Researcher: The target is a DUF3783 domain-containing protein from Lachnospiraceae: MKETVLVFNLTDKAMKLKLEQTLFPYHVRLKKVLLSDYNKTLGTILGLSEEEDSKPEPYAGGELDSPMLIFAGIADNKLNLMLQGLRNAKVTIAHKAILTPTNIGWTPLACFEELNREHEALHQNK

The starting binder is a nanobody: QVQLQESGGGLVQAGGSLRLSCAVSGSGFSRFILGWYRQAPGKQREFVASILSSGSASYRDSVKGRFTISRDNAKNTVYLQMNSLKPEDTAVYYCNAERNLIDDGGTLLNYWGQGTQVTVSS

Modelled complex:
């Protein structure tokens, strides 16, 4: 598949520019995901699955509570370099994940909710 | 650090059953997504099944209804019950522990066992 970074709910223009500049040398596709597409699975958004519904119901839910990035089709060593670049550029997006066989069938909201659960557990020091 | 050790592989006739186990050492078992992957000679490793900490499971289409993944958080162990085995299920089966979230340091949390051979004869 084409190396892709899905970008959700990134409206801060300065942060968007930093993200784009940092990732430009890696020749990955940056795909901004429209709110209207949140009724689709991550795999469908990436074009890895055929759309089975000819008349999908429109997404009627709200936006995510914060930005999210999903990294798809990128080898681990390359991804580690990209992530280091993002840290160095101070791109502070807490909800990042790779596409996996487990999450490819989730909607953006389902994915975000799971990432948020993991993020909260990591930072509560329980 | 997390270590995974598979067991339960072997030789079985088509139509038979096997139960794979994977013992997970180290902290954080209850927070991992646990999974099974397999690799036949000359082929790429492929997803078989995964199970979230919530108990929600996902399966490759070709194994749905025949394989069941489960986890026992008290024993830090994940299982794969394989029923109605077919010759095309022959592969090395690998246990996997991962998290969805890339942590703040950018570390990918993804651990693999060394594998256990499953051979299904006709």
């Amino acid at each position: 598949m084409k190396e892709t970074v899905l970008v959700f709910n990134l409206t801060d223009k300065a942060m968007k520019l930093k993200l784009e500049q940092t990732l430009f040398p890696y020749h990955v596709r940056l795909k901004k995901v429209l709110l209207s597409d949140y009724n689709k699975t991550l795999g469908t958004i990436l074009g890895l699955s055929e759309e089975e519904d000819s008349k999908p119901e429109p997404y009627a839910g709200g936006e995510l509570d914060s930005p999210m990035l999903i990294f798809a089709g990128i080898a681990d060593n390359k991804l580690n370099l990209m992530l280091q670049g993002l840290r160095n550029a101070k791109v502070t997006i807490a909800h990042k994940a790779i596409l996996t066989p487990t999450n490819i069938g989730w909607t953006p909201l389902a994915c975000f909710e799971e990432l948020n659960r993991e993020h909260e557990a990591l930072h509560q020091n329980k | 650090q997390v270590q995974l050790q598979e067991s339960g592989g072997g030789l079985v006739q088509a139509g038979g059953s096997l139960r794979l186990s994977c013992a997970v050492s180290g902290s954080g078992f209850s927070r991992f997504i646990l999974g099974w992957y397999r690799q036949a000679p000359g082929k790429q490793r492929e997803f078989v099944a995964s199970i979230l900490s919530s108990g929600s499971a996902s399966y490759r289409d070709s194994v749905k209804g025949r394989f069941t993944i489960s986890r026992d958080n008290a024993k830090n162990t994940v299982y794969l019950q394989m029923n109605s085995l077919k010759p095309e299920d022959t592969a090395v089966y690998y246990c996997n522990a991962e998290r969805n979230l890339i942590d703040d340091g950018g570390t990918l949390l993804n651990y693999w066992g060394q594998g256990t051979q499953v051979t299904v004869s006709s």

How does it sit?

Modeller: Mainly on its CDR3 loop. Numbering sequentially along each chain, binder N100 hydrogen-bonds to target N103 and E118, binder L101 lies against the target helix carrying E118, and binder I102 pairs its backbone with the target strand at K96. Binder G105 and L108 reach a second helix. The framework's Y37 and F47 meet target P101, while CDR2's S50 and L52 meet target T102 and W106. These structures and every change in binding come from computation, not measurement.

Researcher: What would you expect from a first trial applying I33Y, S58R and N100Y to the binder?

Modeller: Expect much weaker binding. Originally, binder I33 in CDR1 and S58 in CDR2 only graze target T102, whereas binder N100 makes its hydrogen bonds and rests against target W106. The variant cannot be placed reliably, so its contacts are unknown and no single substitution can be blamed. The starting design stays the incumbent, the best so far.

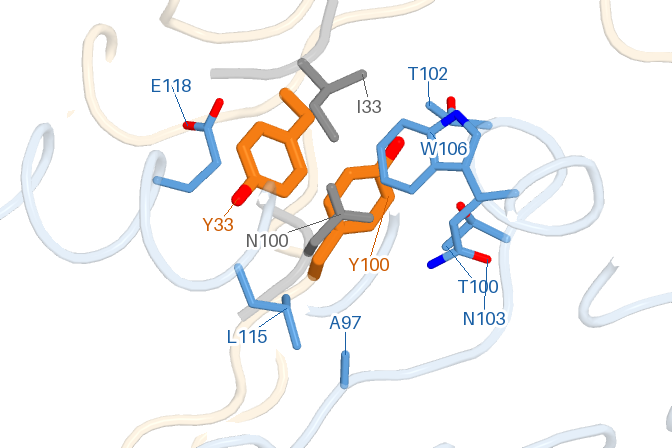
N100Y and I33Y near target T102, N103, W106 and E118, with old side chains gray, new ones orange and target residues blue. These views use one predicted model apiece and draw its polar contacts as dashes; only those that persist from model to model count as bonds in the text.

Researcher: Is combining I33L, L52F and N100Y harmful or helpful?

Modeller: Very harmful, the prediction says. Binder L52 originally leans on target W106, but no dependable pose emerges to show what phenylalanine does there. Both trials share N100Y, which makes it a suspect, though neither isolates it. The incumbent stands.

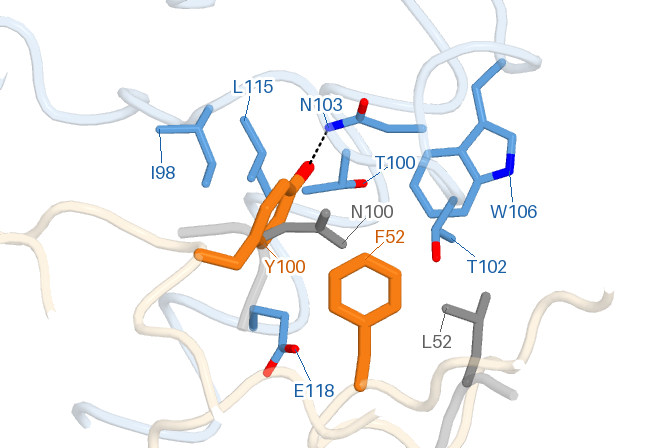
N100Y and L52F, with target T102, N103, W106 and E118.

Researcher: With N100F alone, is binding tightened or loosened?

Modeller: Loosened, as modelled, so it is not kept. The ring contacts target A97, N103, W106, E114 and L115, and the backbone still bonds to target E118. However, asparagine's side-chain hydrogen bonds to target N103 and E118 disappear. Extra packing apparently cannot replace an amide that satisfies those polar groups.

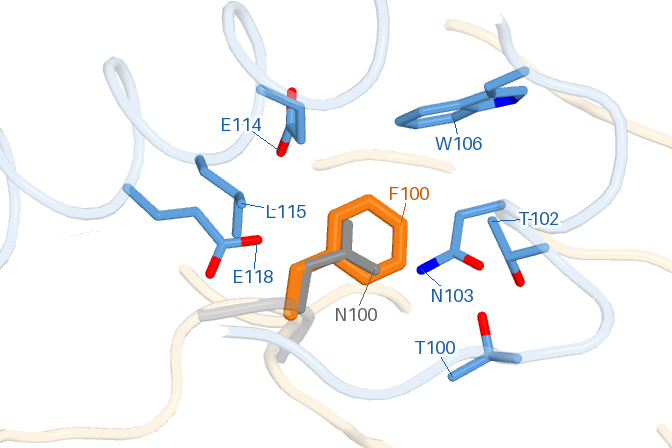
N100F among target N103, W106, E114, L115 and E118.

Researcher: Is the D103M variant going to bind worse?

Modeller: No, about equally in the prediction. This CDR3 aspartate only brushes target L122, and methionine settles against it. Binder D104 gains a salt bridge to target K96, but binder G105 loses its backbone hydrogen bond to target R87. These changes may cancel, and the incumbent stays.

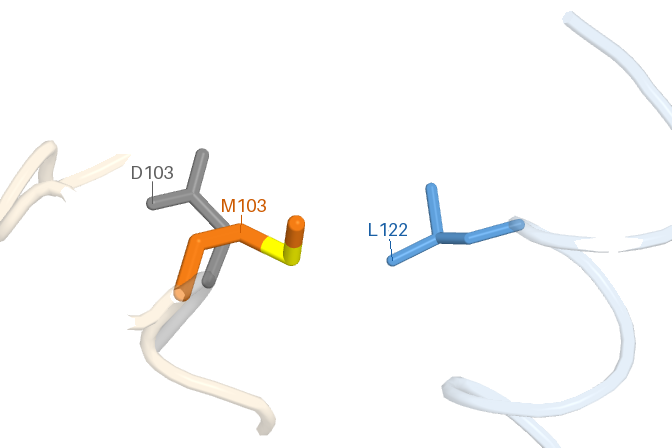
D103M beside target L122.

Researcher: If we introduce L101F, should the binder improve?

Modeller: No, expect a decline. The CDR3 leucine fits against target L115, E118 and H119. Phenylalanine keeps the backbone bond to target E118 but trades contact with L115 for L122, suggesting that a flat ring fits this stretch of helix less well. Leucine remains.

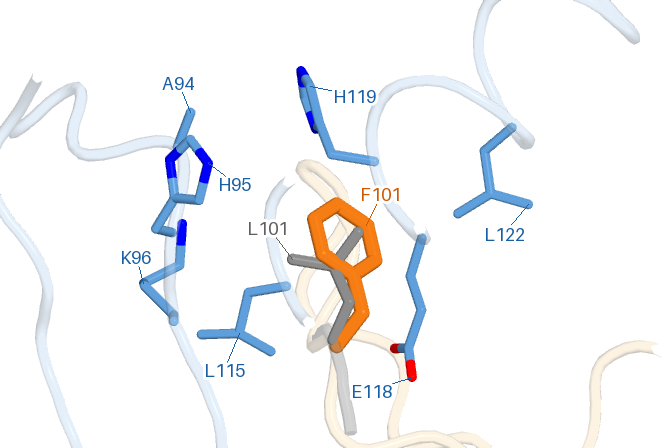
L101F with target L115, E118, H119 and L122.

Researcher: What would you expect from G106H?

Modeller: Expect weaker binding, so glycine stays. This CDR3 residue lightly touches target N80, L83 and R87, and histidine only skims N80. Such faint contacts explain little. Perhaps the loop needs a backbone shape that glycine adopts more easily.

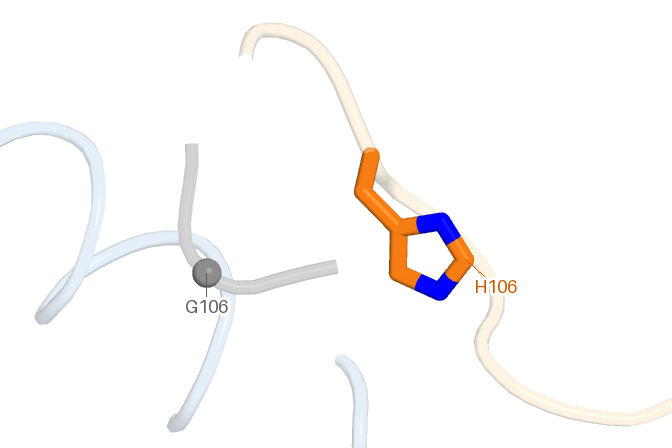
G106H, with the old binder laid onto the new pose and no target residue close enough to draw.

Researcher: Is the neighbouring substitution G105E harmful or helpful?

Modeller: Helpful, by prediction, and it enters the incumbent. Glycine and glutamate make the same backbone hydrogen bond to target R87, so the contacts don't explain the gain. A negative charge near arginine could be favorable, although no salt bridge appears.

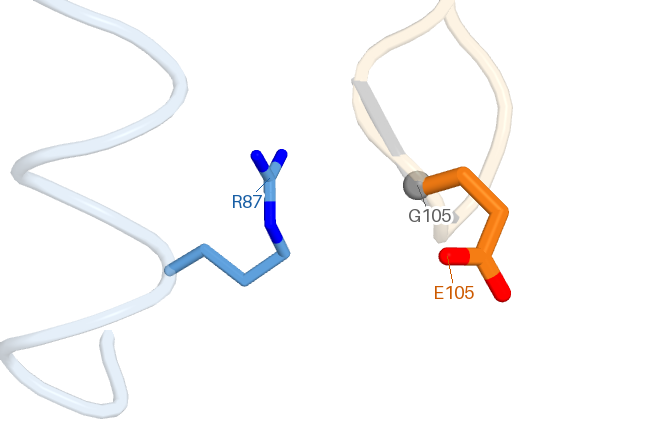
G105E beside target R87.

Researcher: With N100T and D103H added, is binding tightened or loosened?

Modeller: Greatly loosened, as computed. Binder H103 leans on target L122, which aspartate only brushes, and binder I33 and E98 gain contact with target T102 and T100 respectively. But threonine loses binder N100's hydrogen bonds and scarcely reaches the target. That short, branched side chain is the likelier culprit, though not isolated. Neither substitution is kept.

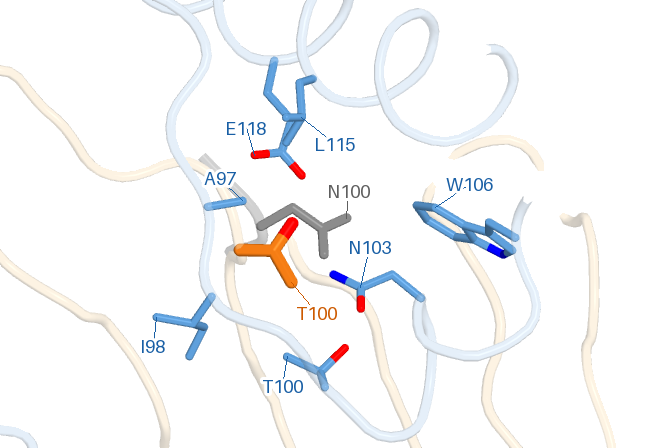
N100T among target A97, I98, N103, W106 and E118.

Researcher: Is a variant with L52G, E98F and L101D going to bind worse?

Modeller: Yes, far worse in the prediction, with no trustworthy pose. In the incumbent, CDR3's E98 hardly meets target T100 and T102, while the two leucines cover target W106 and the helix around L115. Glycine removes a nonpolar side chain, and aspartate would bring negative charge near target E118. Either could hurt, but the effects cannot be separated. The incumbent holds.

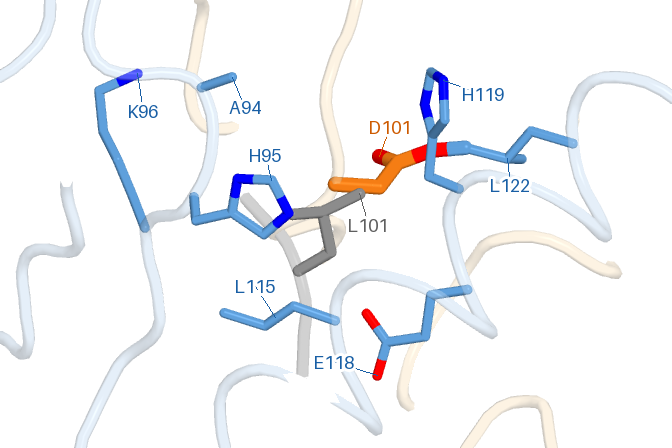
L101D with target K96, L115, E118 and H119.

Researcher: If we introduce S58Y and L108Y, should the binder improve?

Modeller: Yes, improvement is expected, and both carry forward. Where serine barely reaches target T102, binder Y58 lies against target T102 and W106 and hydrogen-bonds to the latter. In CDR3, binder Y108 exchanges leucine's contact with target L79 for one with I98 and a hydrogen bond to target D76. Tyrosine offers both a broad ring and a hydroxyl, plausibly suiting these partly polar patches, but neither substitution can take sole credit.

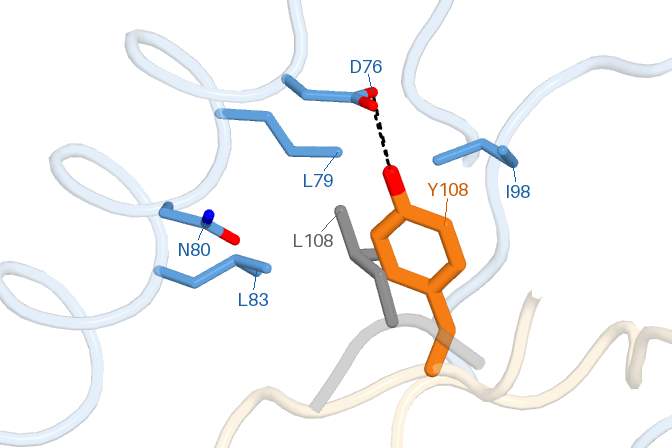
L108Y with target D76, L79, N80, L83 and I98.

Researcher: What would you expect from N100F on this new incumbent?

Modeller: Expect weaker binding again. The ring meets the same target residues as before, but now the backbone bond to target E118 goes along with the side-chain bonds. Binder Y108 also loses its bond to target D76. Asparagine stays.

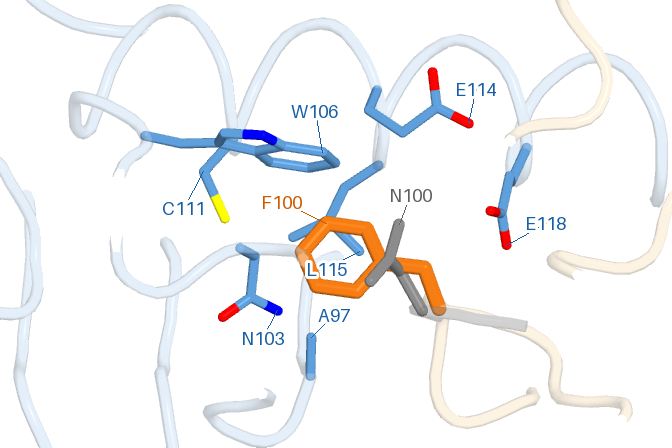
N100F surrounded by target A97, N103, W106, E114 and E118.

Researcher: Is combining S53N, D104S and Y108W harmful or helpful?

Modeller: Helpful, according to the prediction, and all three join the incumbent. Tryptophan gives up tyrosine's hydrogen bond but spreads across target D76, L79, N80, L83 and I98. Binder position 53, in CDR2, has no lasting contact either way, while D104S drops a hydrogen bond to target H123 and only grazes target R87. Binder I33 and R99 also settle against target T102 and E118 respectively. The larger ring is a plausible cause, though not tested alone.

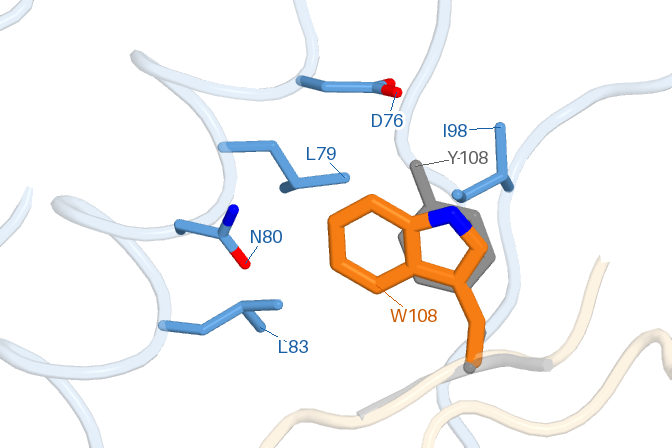
Y108W with target D76, L79, N80, L83 and I98.

Researcher: With N100L and I102V, is binding tightened or loosened?

Modeller: Loosened, in the model. Leucine touches target W106, E114 and L115 but makes none of asparagine's hydrogen bonds. Valine preserves the backbone pairing with target K96 yet, being shorter than isoleucine, misses target F71. Binder R99 gains a salt bridge to target E118, while binder W108 loses contact with target D76, N80 and L83. Both substitutions may contribute, and neither is kept.

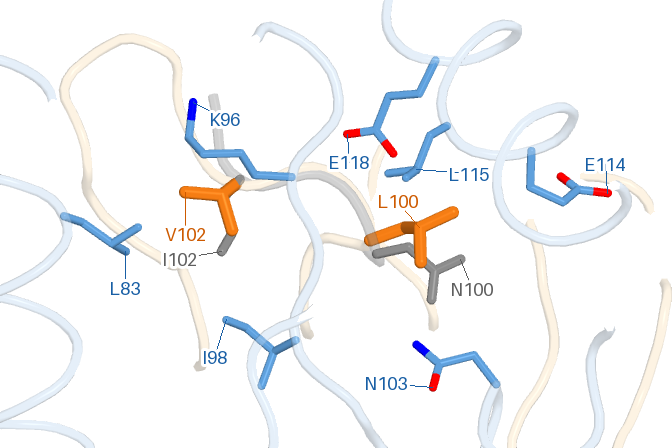
N100L and I102V among target L83, K96, N103, L115 and E118.

Researcher: Is the variant with I102Y and D103E going to bind worse?

Modeller: Yes, it is predicted to bind far worse. Tyrosine retains the backbone pairing and hydrogen-bonds to target R87, but loses isoleucine's contacts with target F71, A97 and I98, perhaps because it cannot fit that nonpolar recess. Glutamate rests more fully on target L122 than aspartate does. The backbone bond to target R87 shifts from binder E105 to G106, and binder I33 and R99 lose their new contacts. The incumbent is unchanged.

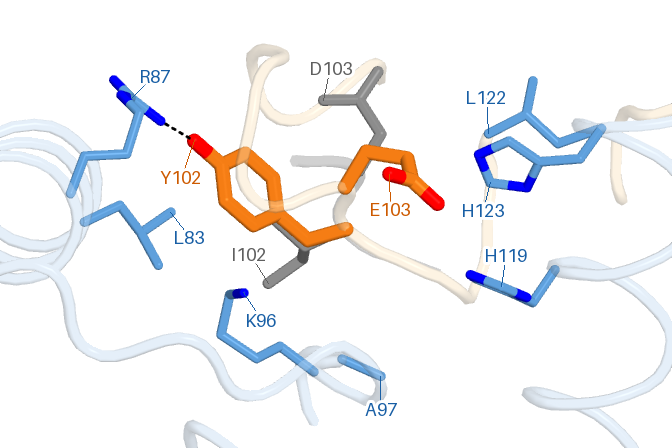
I102Y and D103E with target L83, R87, K96, A97 and L122.

Researcher: If we introduce E105S, should the binder improve?

Modeller: No, expect a decline, so glutamate remains. Serine keeps the backbone bond to target R87, but binder R99 loses contact with target E118, and binder W108 with target L79 and N80. Since glutamate outperforms both glycine and serine, its side chain seems to matter, perhaps through charge or by positioning the loop.

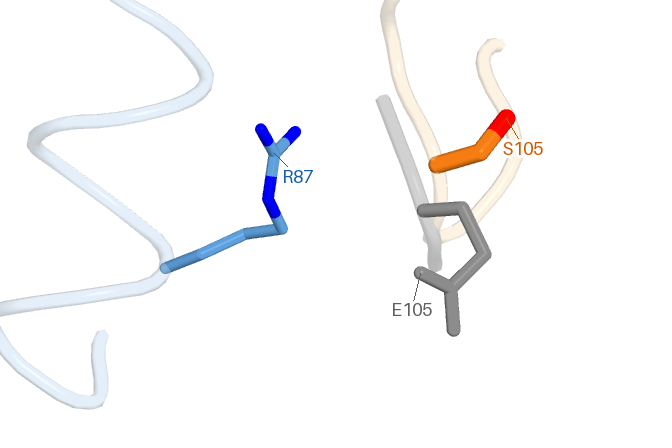
E105S beside target R87.

Researcher: What would you expect from F32M, N100F and S104D together?

Modeller: Expect much weaker binding. Binder position 32, in CDR1, has no stable target contact before or after, and position 104 only skims target R87 either way. Binder F100 contacts target T100, T102, N103, W106 and E114 and keeps the backbone bond, but again lacks the amide's bonds. Binder I33 also slips off target T102. N100F is unfavorable alone, though the contacts don't clearly explain this larger drop. None is kept.

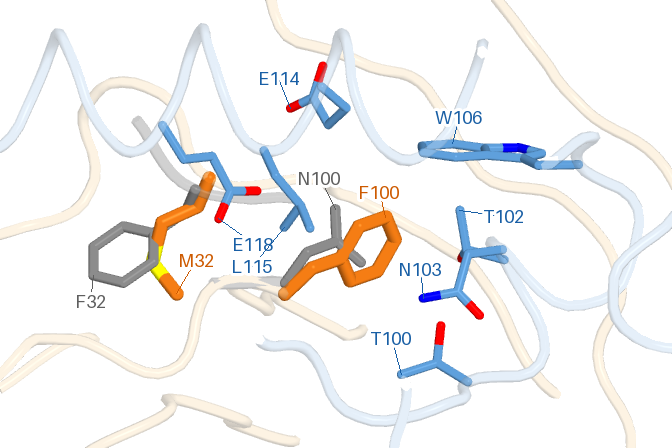
N100F and F32M, with target T100, T102, N103, W106 and E118.

Researcher: Which design is best overall?

Modeller: The incumbent carrying S53N, S58Y, D104S, G105E and L108W relative to the start. It is predicted to be far better than the starting design, with a confidently modelled interface. Its sequence is: QVQLQESGGGLVQAGGSLRLSCAVSGSGFSRFILGWYRQAPGKQREFVASILNSGSAYYRDSVKGRFTISRDNAKNTVYLQMNSLKPEDTAVYYCNAERNLIDSEGTWLNYWGQGTQVTVSS

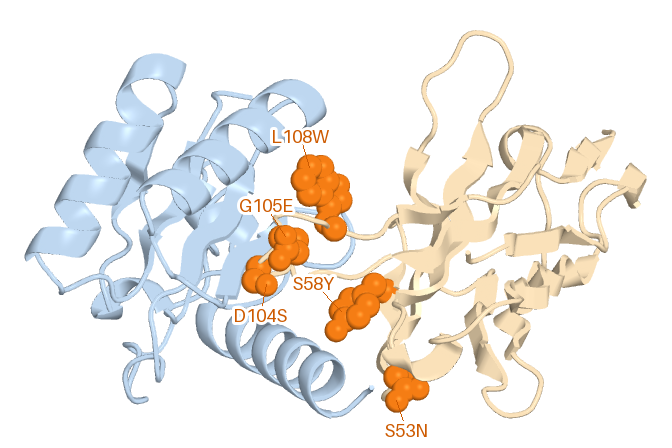
The whole final complex, with the target pale blue, the binder pale orange and side chains that differ from the start as orange spheres.

Researcher: So what does this target want from a binder?

Modeller: The predictions favor a closely fitted CDR3 core: asparagine at 100 to hydrogen-bond with target N103 and E118, leucine at 101 against target L115 and H119, and isoleucine at 102 to reach target F71 while pairing with the strand. Further along the binder, they favor glutamate at 105 near target R87 and glycine at 106.

They also favor aromatics on the flanks, with binder Y58 against target T102 and W106 and binder W108 across the patch around target L79 and L83, though each arrives with other substitutions. Binder Y37, F47, S50 and L52 hold the target loop from P101 to W106 in both the starting and final designs.

They disfavor replacing the amide at binder position 100, a ring at 101 or histidine at 106, and, less certainly, charge at 101 or resizing 102. In the core, matching shape and hydrogen bonds appears to count for more than touching more of the target.